# Substitutions in a nanobody designed against HPr

The target was the phosphocarrier protein HPr from Chloroflexia.

Target sequence: MTEATLTITNAVGLHARPAAMFYKKTREFKSKITIQNLSREGGKELPVSPFNLLQMGVLQGHQVRLRADGDDEQAAIEALTQMVADNFGEE

Starting nanobody, numbered sequentially along the chain: QVQLVESGGGLVQAGGSLRLSCAVSGRPISSFNMGWFRQAPGKEREFVAGIDSKGLITYVADSAKGRFTISRDNAKNSVYLQMDSLKPEDTALYYCAAADGDRPLSYREEEGYDYWGQGTQVTVSS

The predicted pose of the binder on its target:
């Protein structure tokens, strides 16, 4: 299992285009990928899906926990971590 | 000169817990990707857990999943392995290992690590 705790720094958070990009990136991997919003009380670890991302309300400055379990788990978490670090392709 | 010194090993009953420590000297731990490996008698050394140089990403072997947690403390220049729900099959010599954090690392492959400690013995009795 590979796990990361990340701070979401892009202005809109994990909504709209960033959420769609995040979900699409997870589909490139065979590992089971989950996300948890650590900045919201009672936040649950959930599979990455468009519905769960919408419901989580991940805002700028929030911390999320990503977990991947599968043969490509390291590549999955590193790619998602890089996507967040790259601010979802925004310059 | 980079040195790694493990501590916290010992004898514990099955179901018990231990916390291993790895003190790093010579360079800041923030410059390293860190790993824990173990070697049981008659077996090859195997990966247990790893943590990246930024402390953001952790890796845990299937055999340790849900039971072991790797963490780091930059102020104490140390990495830790919290081992819970210990089993007799966890009995091994546990090694701390470090690799420069500025290059890609396959955490499960011992060949990628440049510096090693001498190990600390963990013995789990039934």
């Amino acid at each position: 299992m590979t796990e990361a705790t990340l701070t979401i720094t892009n202005a809109v958070g994990l909504h709209a285009r960033p959420a769609a990009m995040f979900y699409k990136k997870t589909r490139e991997f065979k590992s089971k990928i989950t996300i948890q919003n650590l900045s919201r009380e009672g936040g649950k670890e959930l599979p990455v899906s468009p519905f769960n991302l919408l419901q989580m309300g991940v805002l700028q400055g929030h911390q999320v926990r990503l977990r991947a379990d599968g043969d490509d788990e390291q590549a999955a978490i590193e790619a998602l971590t890089q996507m967040v670090a790259d601010n979802f392709g925004e310059e | 000169q980079v040195q790694l010194v493990e501590s916290g090993g010992g004898l514990v009953q099955a179901g018990g817990s231990l916390r291993l420590s790895c003190a790093v000297s010579g360079r800041p731990i923030s410059s390293f990707n860190m790993g824990w490996f173990r070697q049981a008698p008659g077996k090859e050394r195997e990966f247990v857990a790893g943590i990246d140089s930024k402390g953001l990403i952790t890796y845990v072997a299937d055999s340790a999943k849900g039971r072991f947690t790797i963490s780091r403390d930059n102020a104490k220049n140390s990495v830790y392995l919290q081992m819970d729900s210990l089993k007799p099959e966890d009995t091994a010599l546990y090694y701390c290992a470090a690799a420069d954090g500025d290059r890609p690392l396959s955490y499960r492959e011992e060949e990628g690590y440049d510096y090693w400690g001498q190990g600390t013995q963990v013995t789990v009795s039934s």

All the structures and effects described here came from computational predictions of the binding interface, and none was measured.

Trial 1. We begin with L56F and Y59F, both in the binder's CDR2. Compared with the starting sequence, they produced far looser predicted binding. In the starting model, the binder's Leu56 made a backbone-to-backbone hydrogen bond with Thr5, on a strand of the target. Its Tyr59 rested against the target's Thr2 and Gln74 and hydrogen-bonded to Glu78. Phenylalanine added bulk at the first position and removed the hydroxyl at the second. The variant could not be placed reliably on the target, so we could not tell which substitution was responsible, and both were dropped.

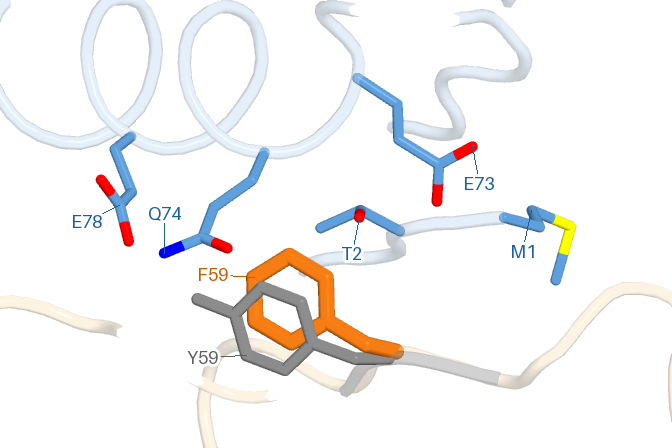
Y59F laid onto the earlier design's pose near the target's Thr2, Gln74 and Glu78, with the old side chain gray, the new one orange and target residues blue. The close-ups each come from a single predicted structure, whose polar contacts are dashed; the discussion ignores those that don't recur across predictions.

Trial 2. In the predictions, T58R in CDR2 together with S106D in CDR3 appeared to boost binding. The binder's Arg58 kept the backbone hydrogen bond that threonine had made with the target's Glu3, and Asp106, like the serine before it, only grazed the target's Gln74. So the contacts did not explain the gain. A positive side chain near Glu3 may have offered some attraction, but no salt bridge was seen, and neither substitution could be credited alone. This variant became the parent sequence, the best design so far and the basis for further changes.

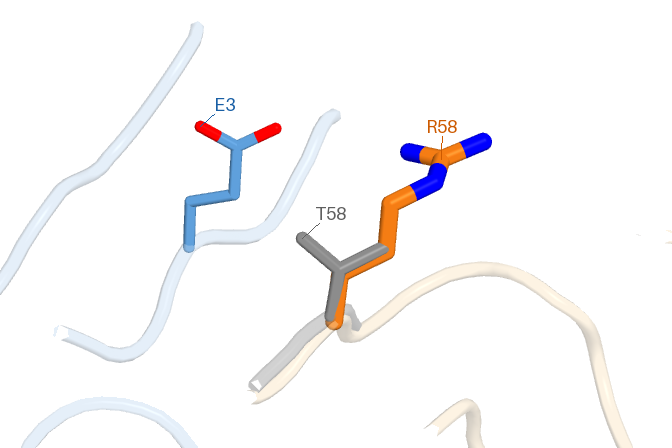
T58R beside the target's Glu3.

Trial 3. The changes here were L56I and D106Q, and the predicted verdict was strongly destabilizing for binding. In the parent, the binder's Leu56 bonded through its backbone to the target's Thr5, while Asp106 lay at the fringe of the target's Gln74. Isoleucine moved the side-chain branch next to the backbone, and glutamine removed a negative charge. With no trustworthy model of the complex, we could not say which mattered. The parent sequence stayed.

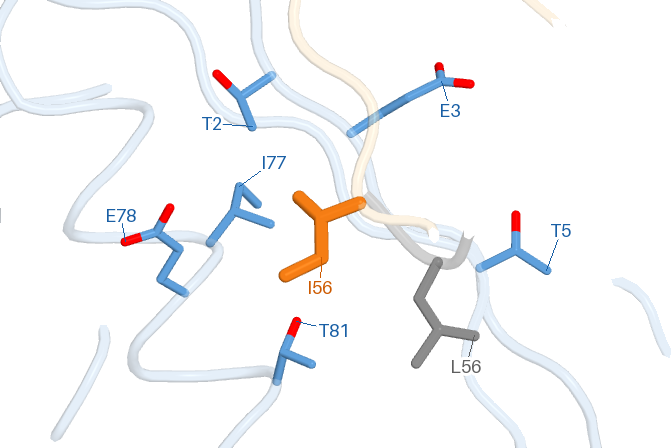
L56I laid onto the earlier design's pose, with target residues including Glu3, Thr5 and Thr81.

Trial 4. Y107M in the binder's CDR3, set against the parent sequence, gave about equivalent predicted binding. Tyr107 had only brushed Gln74 and Glu78 on the target's helix. The flexible methionine settled against Gln74 and made a backbone hydrogen bond to it, and the binder's Arg108 came into contact with the target's Glu73. Notice that these extra contacts brought no clear benefit. Tyrosine was kept.

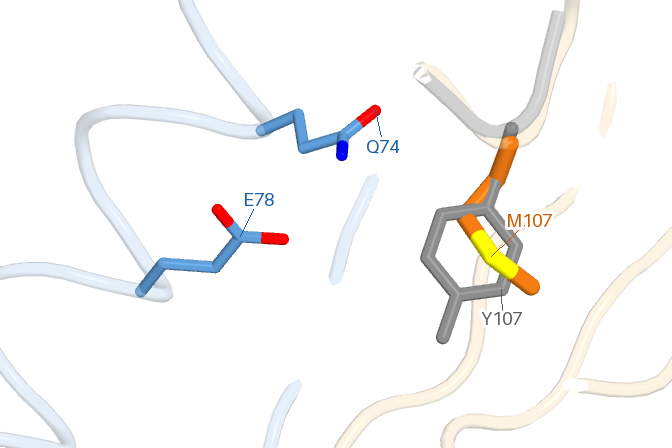
Y107M with the target's Gln74 and Glu78.

Trial 5. In the modelling, I57Y and Y59R in CDR2 appeared to compromise binding. The binder's Ile57 had nestled against Ile77, Glu78 and Thr81 on the target's helix, and the larger tyrosine kept those neighbours while also reaching the target's Ala4. The binder's Arg59 stayed against Thr2 and formed a salt bridge with Glu78, but gave up the contact with Gln74. Meanwhile, the backbone hydrogen bond between the binder's Leu56 and the target's Thr5 disappeared. One reading is that the new side chains pushed CDR2 slightly off the target strand, at a cost the salt bridge could not repay. Neither was carried forward.

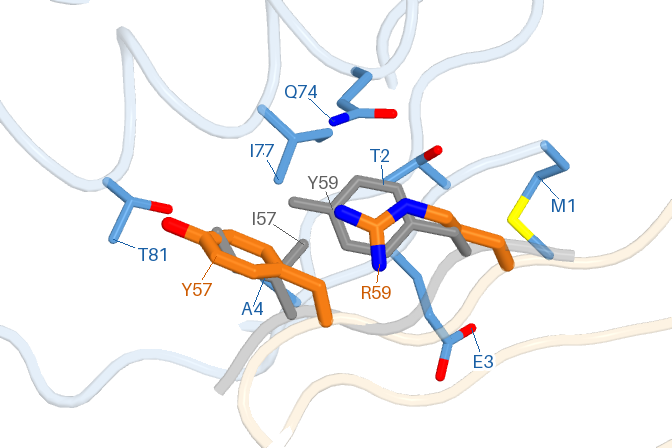
I57Y and Y59R among target residues including Thr2, Ala4, Gln74, Ile77 and Thr81.

Trial 6. This time the changes were Y59L in CDR2 and L105I in CDR3, and the computed verdict was stabilizing for binding. The binder's Leu59 still lay against the target's Thr2 and Gln74, although it could no longer hydrogen-bond to Glu78. Ile105 preserved the backbone hydrogen bond to Gln74. Elsewhere, the binder's framework residue Val60 gained a close contact with the target's Met1, and its Tyr107 gained one with Gln74. Perhaps a more compact side chain at 59 let the surfaces draw together, though the change at 105 may have contributed too. Both went into the new parent sequence.

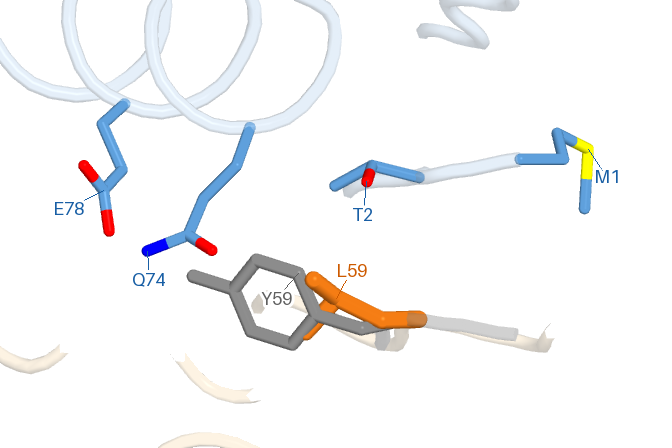
Y59L with the target's Met1, Thr2, Gln74 and Glu78.

Trial 7. R58M and R108Y, compared with that new parent, produced much looser predicted binding. In the parent, the binder's Arg58 paired through its backbone with the target's Glu3, and Arg108 in CDR3 formed a salt bridge with the target's Glu73. Each substitution took away a positive charge near an acidic residue, and tyrosine could not form that salt bridge. This offered a plausible explanation, but the variant had no dependable bound structure in which to check it. Both arginines were retained.

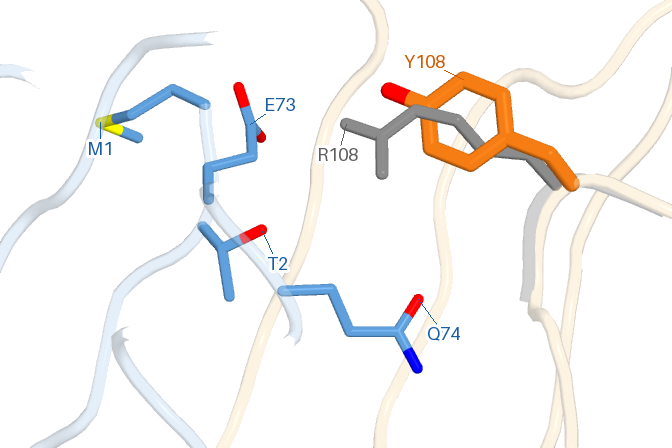
R108Y laid onto the earlier design's pose near the target's Glu73 and Gln74.

Trial 8. According to the calculations, L56F on its own appeared to compromise binding severely. The binder's Leu56 had supplied the backbone hydrogen bond to the target's Thr5, and with phenylalanine there, no convincing complex emerged. Phenylalanine has the same backbone groups, so the lost bond alone did not explain things. We might infer that side-chain shape mattered for positioning this part of CDR2, which would also fit the isoleucine variant in trial 3. Leucine stayed.

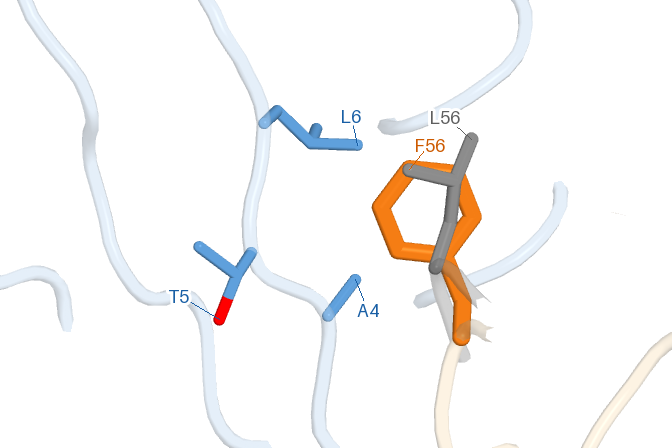
L56F laid onto the earlier design's pose beside the target's Ala4, Thr5 and Leu6.

Trial 9. The substitution was I57V, and the predicted verdict was strongly destabilizing for binding. The binder's Ile57 had spanned Ile77, Glu78 and Thr81 on the target's helix, whereas valine reached only Ile77. The close contact between the binder's Val60 and the target's Met1 was lost as well. Valine is just one carbon smaller, so this suggested that the site needed filling quite precisely. Recall that the much larger tyrosine had not helped either, although it came with another substitution. Isoleucine was kept.

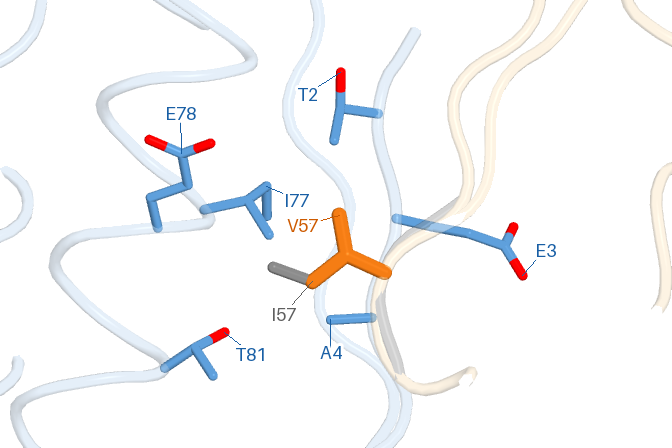
I57V with target residues including Ile77, Glu78 and Thr81.

Trial 10. R58K in the binder produced tighter predicted binding than the parent sequence. Lysine made the same backbone hydrogen bond to the target's Glu3 as arginine had, so the contacts gave no reason for the improvement. It kept the positive charge in a slimmer side chain, which may have sat more comfortably beside the target strand. Because this substitution came alone, we could assign the gain to it, and Lys58 entered the parent sequence.

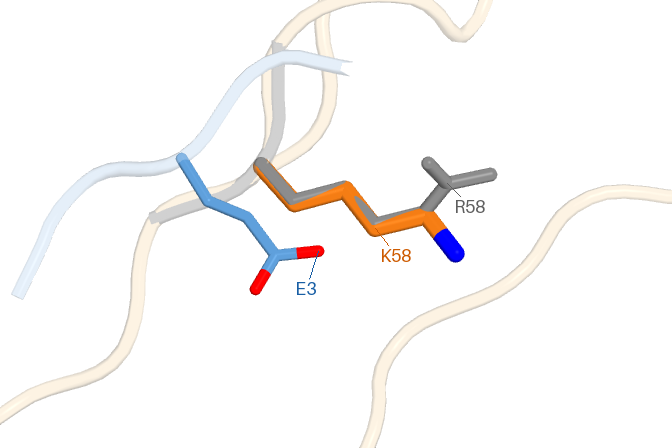
R58K beside the target's Glu3.

Trial 11. In the predictions, L56I with L59P appeared to weaken binding greatly. The parent's Leu56 had bonded to the target's Thr5, and its Leu59 had fitted against the target's Thr2 and Gln74. The variant found no reliable placement. Proline restricts the backbone and lacks an amide hydrogen, so it probably suited a strand-like stretch poorly. But L56I had already appeared in another unfavorable pair, and we could not blame proline alone. Both leucines remained.

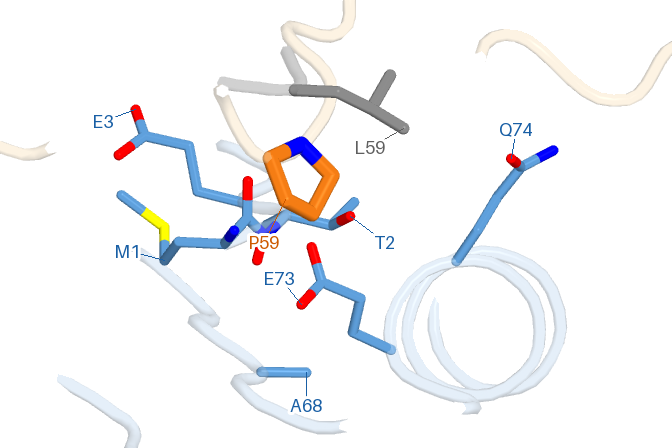
L59P laid onto the earlier design's pose, with target residues including Thr2, Glu3 and Gln74.

Trial 12. Here the substitution was L59T, and the computed verdict was destabilizing for binding. The binder's Thr59 made a hydrogen bond to the target's Thr2, in place of leucine's snug fit against Thr2 and Gln74. The effects spread along the binder: Leu56 lost its backbone bond to the target's Thr5, Ile57 came away from Thr81, and Val60 lost its side-chain fit with Met1. A small polar residue seemed unable to bridge the target's strand and helix as leucine had. The parent sequence was unchanged.

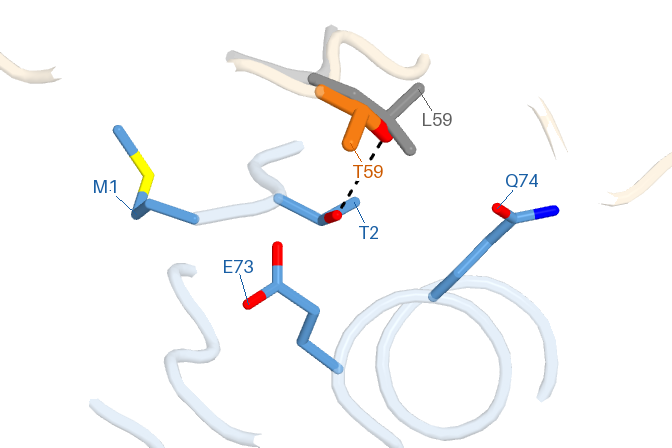
L59T with the target's Met1, Thr2, Glu73 and Gln74.

Trial 13. R108W in the binder's CDR3 gave far looser predicted binding than the parent sequence. Arg108 had formed the salt bridge with the target's Glu73, and with tryptophan there, the complex could not be modelled with confidence. As in trial 7, an uncharged ring had replaced the arginine, but now this change alone was enough. Lost charge, added bulk or both could have been the cause. Arginine stayed.

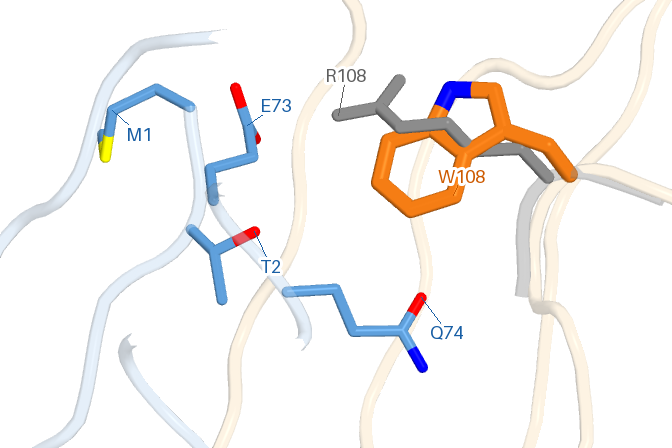
R108W laid onto the earlier design's pose near the target's Glu73 and Gln74.

Trial 14. By the calculations, L59Y and I105Q appeared to compromise binding badly. The binder's Tyr59 lay against the target's Thr2 and Gln74, as leucine had, and restored the hydrogen bond to Glu78. Gln105, however, lost isoleucine's backbone hydrogen bond to Gln74 and made only glancing contact with it. A nonpolar side chain at 105 may have helped hold CDR3 in position, since both leucine and isoleucine supported that bond. The two effects could not be separated, and neither substitution was kept.

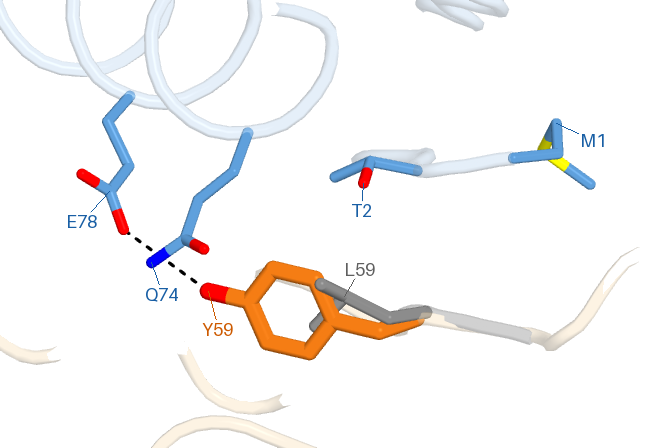
L59Y with the target's Met1, Thr2, Gln74 and Glu78.

Trial 15. The changes were K58T and D106S, and the predicted verdict was strongly destabilizing for binding. In the parent, the binder's Lys58 bonded through its backbone to the target's Glu3, and Asp106 hardly met the target's Gln74. Both substitutions restored starting residues, yet no credible bound arrangement was found. The parent's contacts did not account for so large an effect. The result agreed in direction with trial 2, again without separating the two positions, and the parent sequence stood.

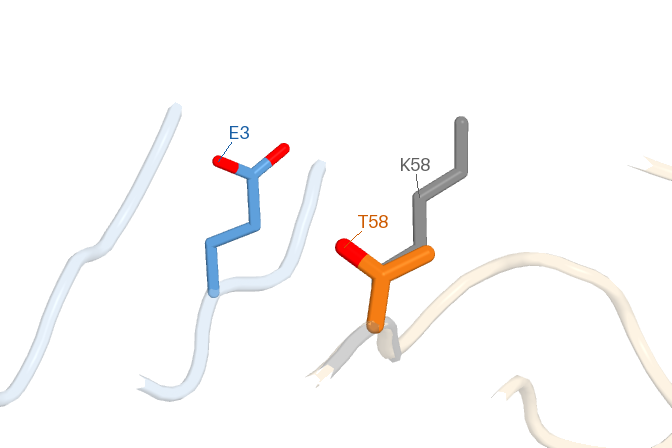
K58T laid onto the earlier design's pose beside the target's Glu3.

Trial 16. Y107H in the binder, compared with the parent sequence, produced much looser predicted binding. In this parent, Tyr107 leaned against the target's Gln74 and made a backbone hydrogen bond to it. The histidine variant yielded no reliable complex. Methionine had been tolerated here in an earlier parent, so an aromatic ring did not seem essential. More likely, the smaller and more polar histidine offered too little nonpolar surface. Tyrosine was retained.

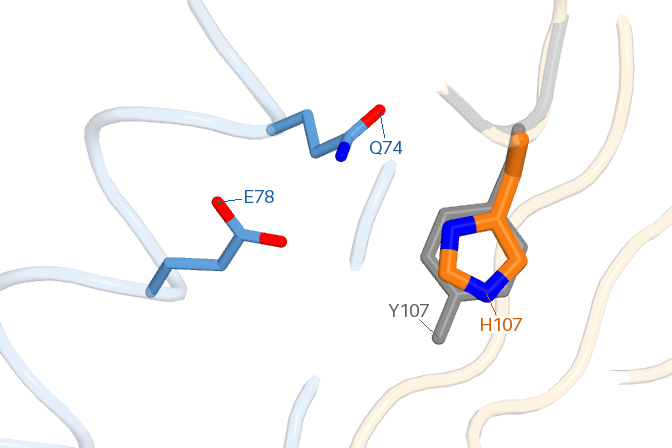
Y107H laid onto the earlier design's pose near the target's Gln74 and Glu78.

That left the design from trial 10 as the best overall. It differed from the start by T58K, Y59L, L105I and S106D, its predicted binding was far better, and its interface was modelled with confidence.

Final sequence: QVQLVESGGGLVQAGGSLRLSCAVSGRPISSFNMGWFRQAPGKEREFVAGIDSKGLIKLVADSAKGRFTISRDNAKNSVYLQMDSLKPEDTALYYCAAADGDRPIDYREEEGYDYWGQGTQVTVSS

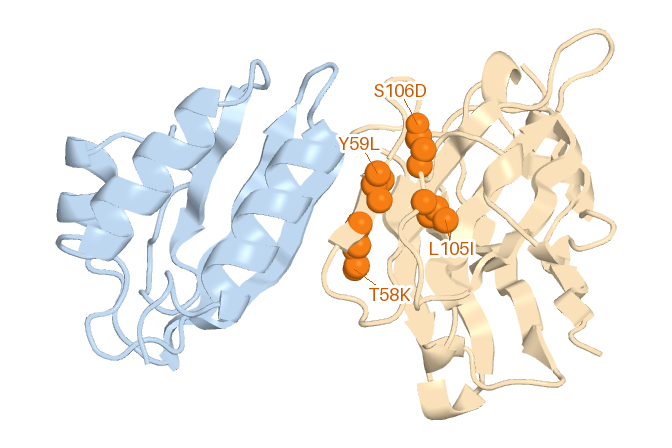
The whole final complex, with the target pale blue, the binder pale orange and the side chains that differ from the start as orange spheres.

So what did this target want from a binder? The predictions favored a backbone running along the target's first strand, with the binder's Leu56, Lys58 and Val60 hydrogen-bonded to Thr5, Glu3 and Met1. Between these, they favored well-fitted aliphatic side chains: Ile57 against the target's Ile77, Glu78 and Thr81, and Leu59 against its Thr2 and Gln74. At binder position 58 they favored a positive residue, with lysine ahead of arginine.

In CDR3, the predictions favored Ile105 and a large, mostly nonpolar residue at 107, both bonding through their backbones to the target's Gln74, along with Arg108 paired to its Glu73. Asp106 was carried along, but its own contribution was never isolated. In the framework, the binder's Lys65 touched the target's Met1 and formed a salt bridge with Asp69, while its Asp62 sat near the like charges of Asp69 and Glu73; neither position was varied.

The predictions argued against phenylalanine at binder position 56, valine at 57, threonine at 59, histidine at 107 and tryptophan at 108. Isoleucine at 56, proline at 59 and glutamine at 105 were also suspect, though tried only in pairs. Above all, the predictions favored keeping the backbone bonds and close nonpolar fit intact, because a new hydrogen bond or salt bridge did not make up for disturbing them.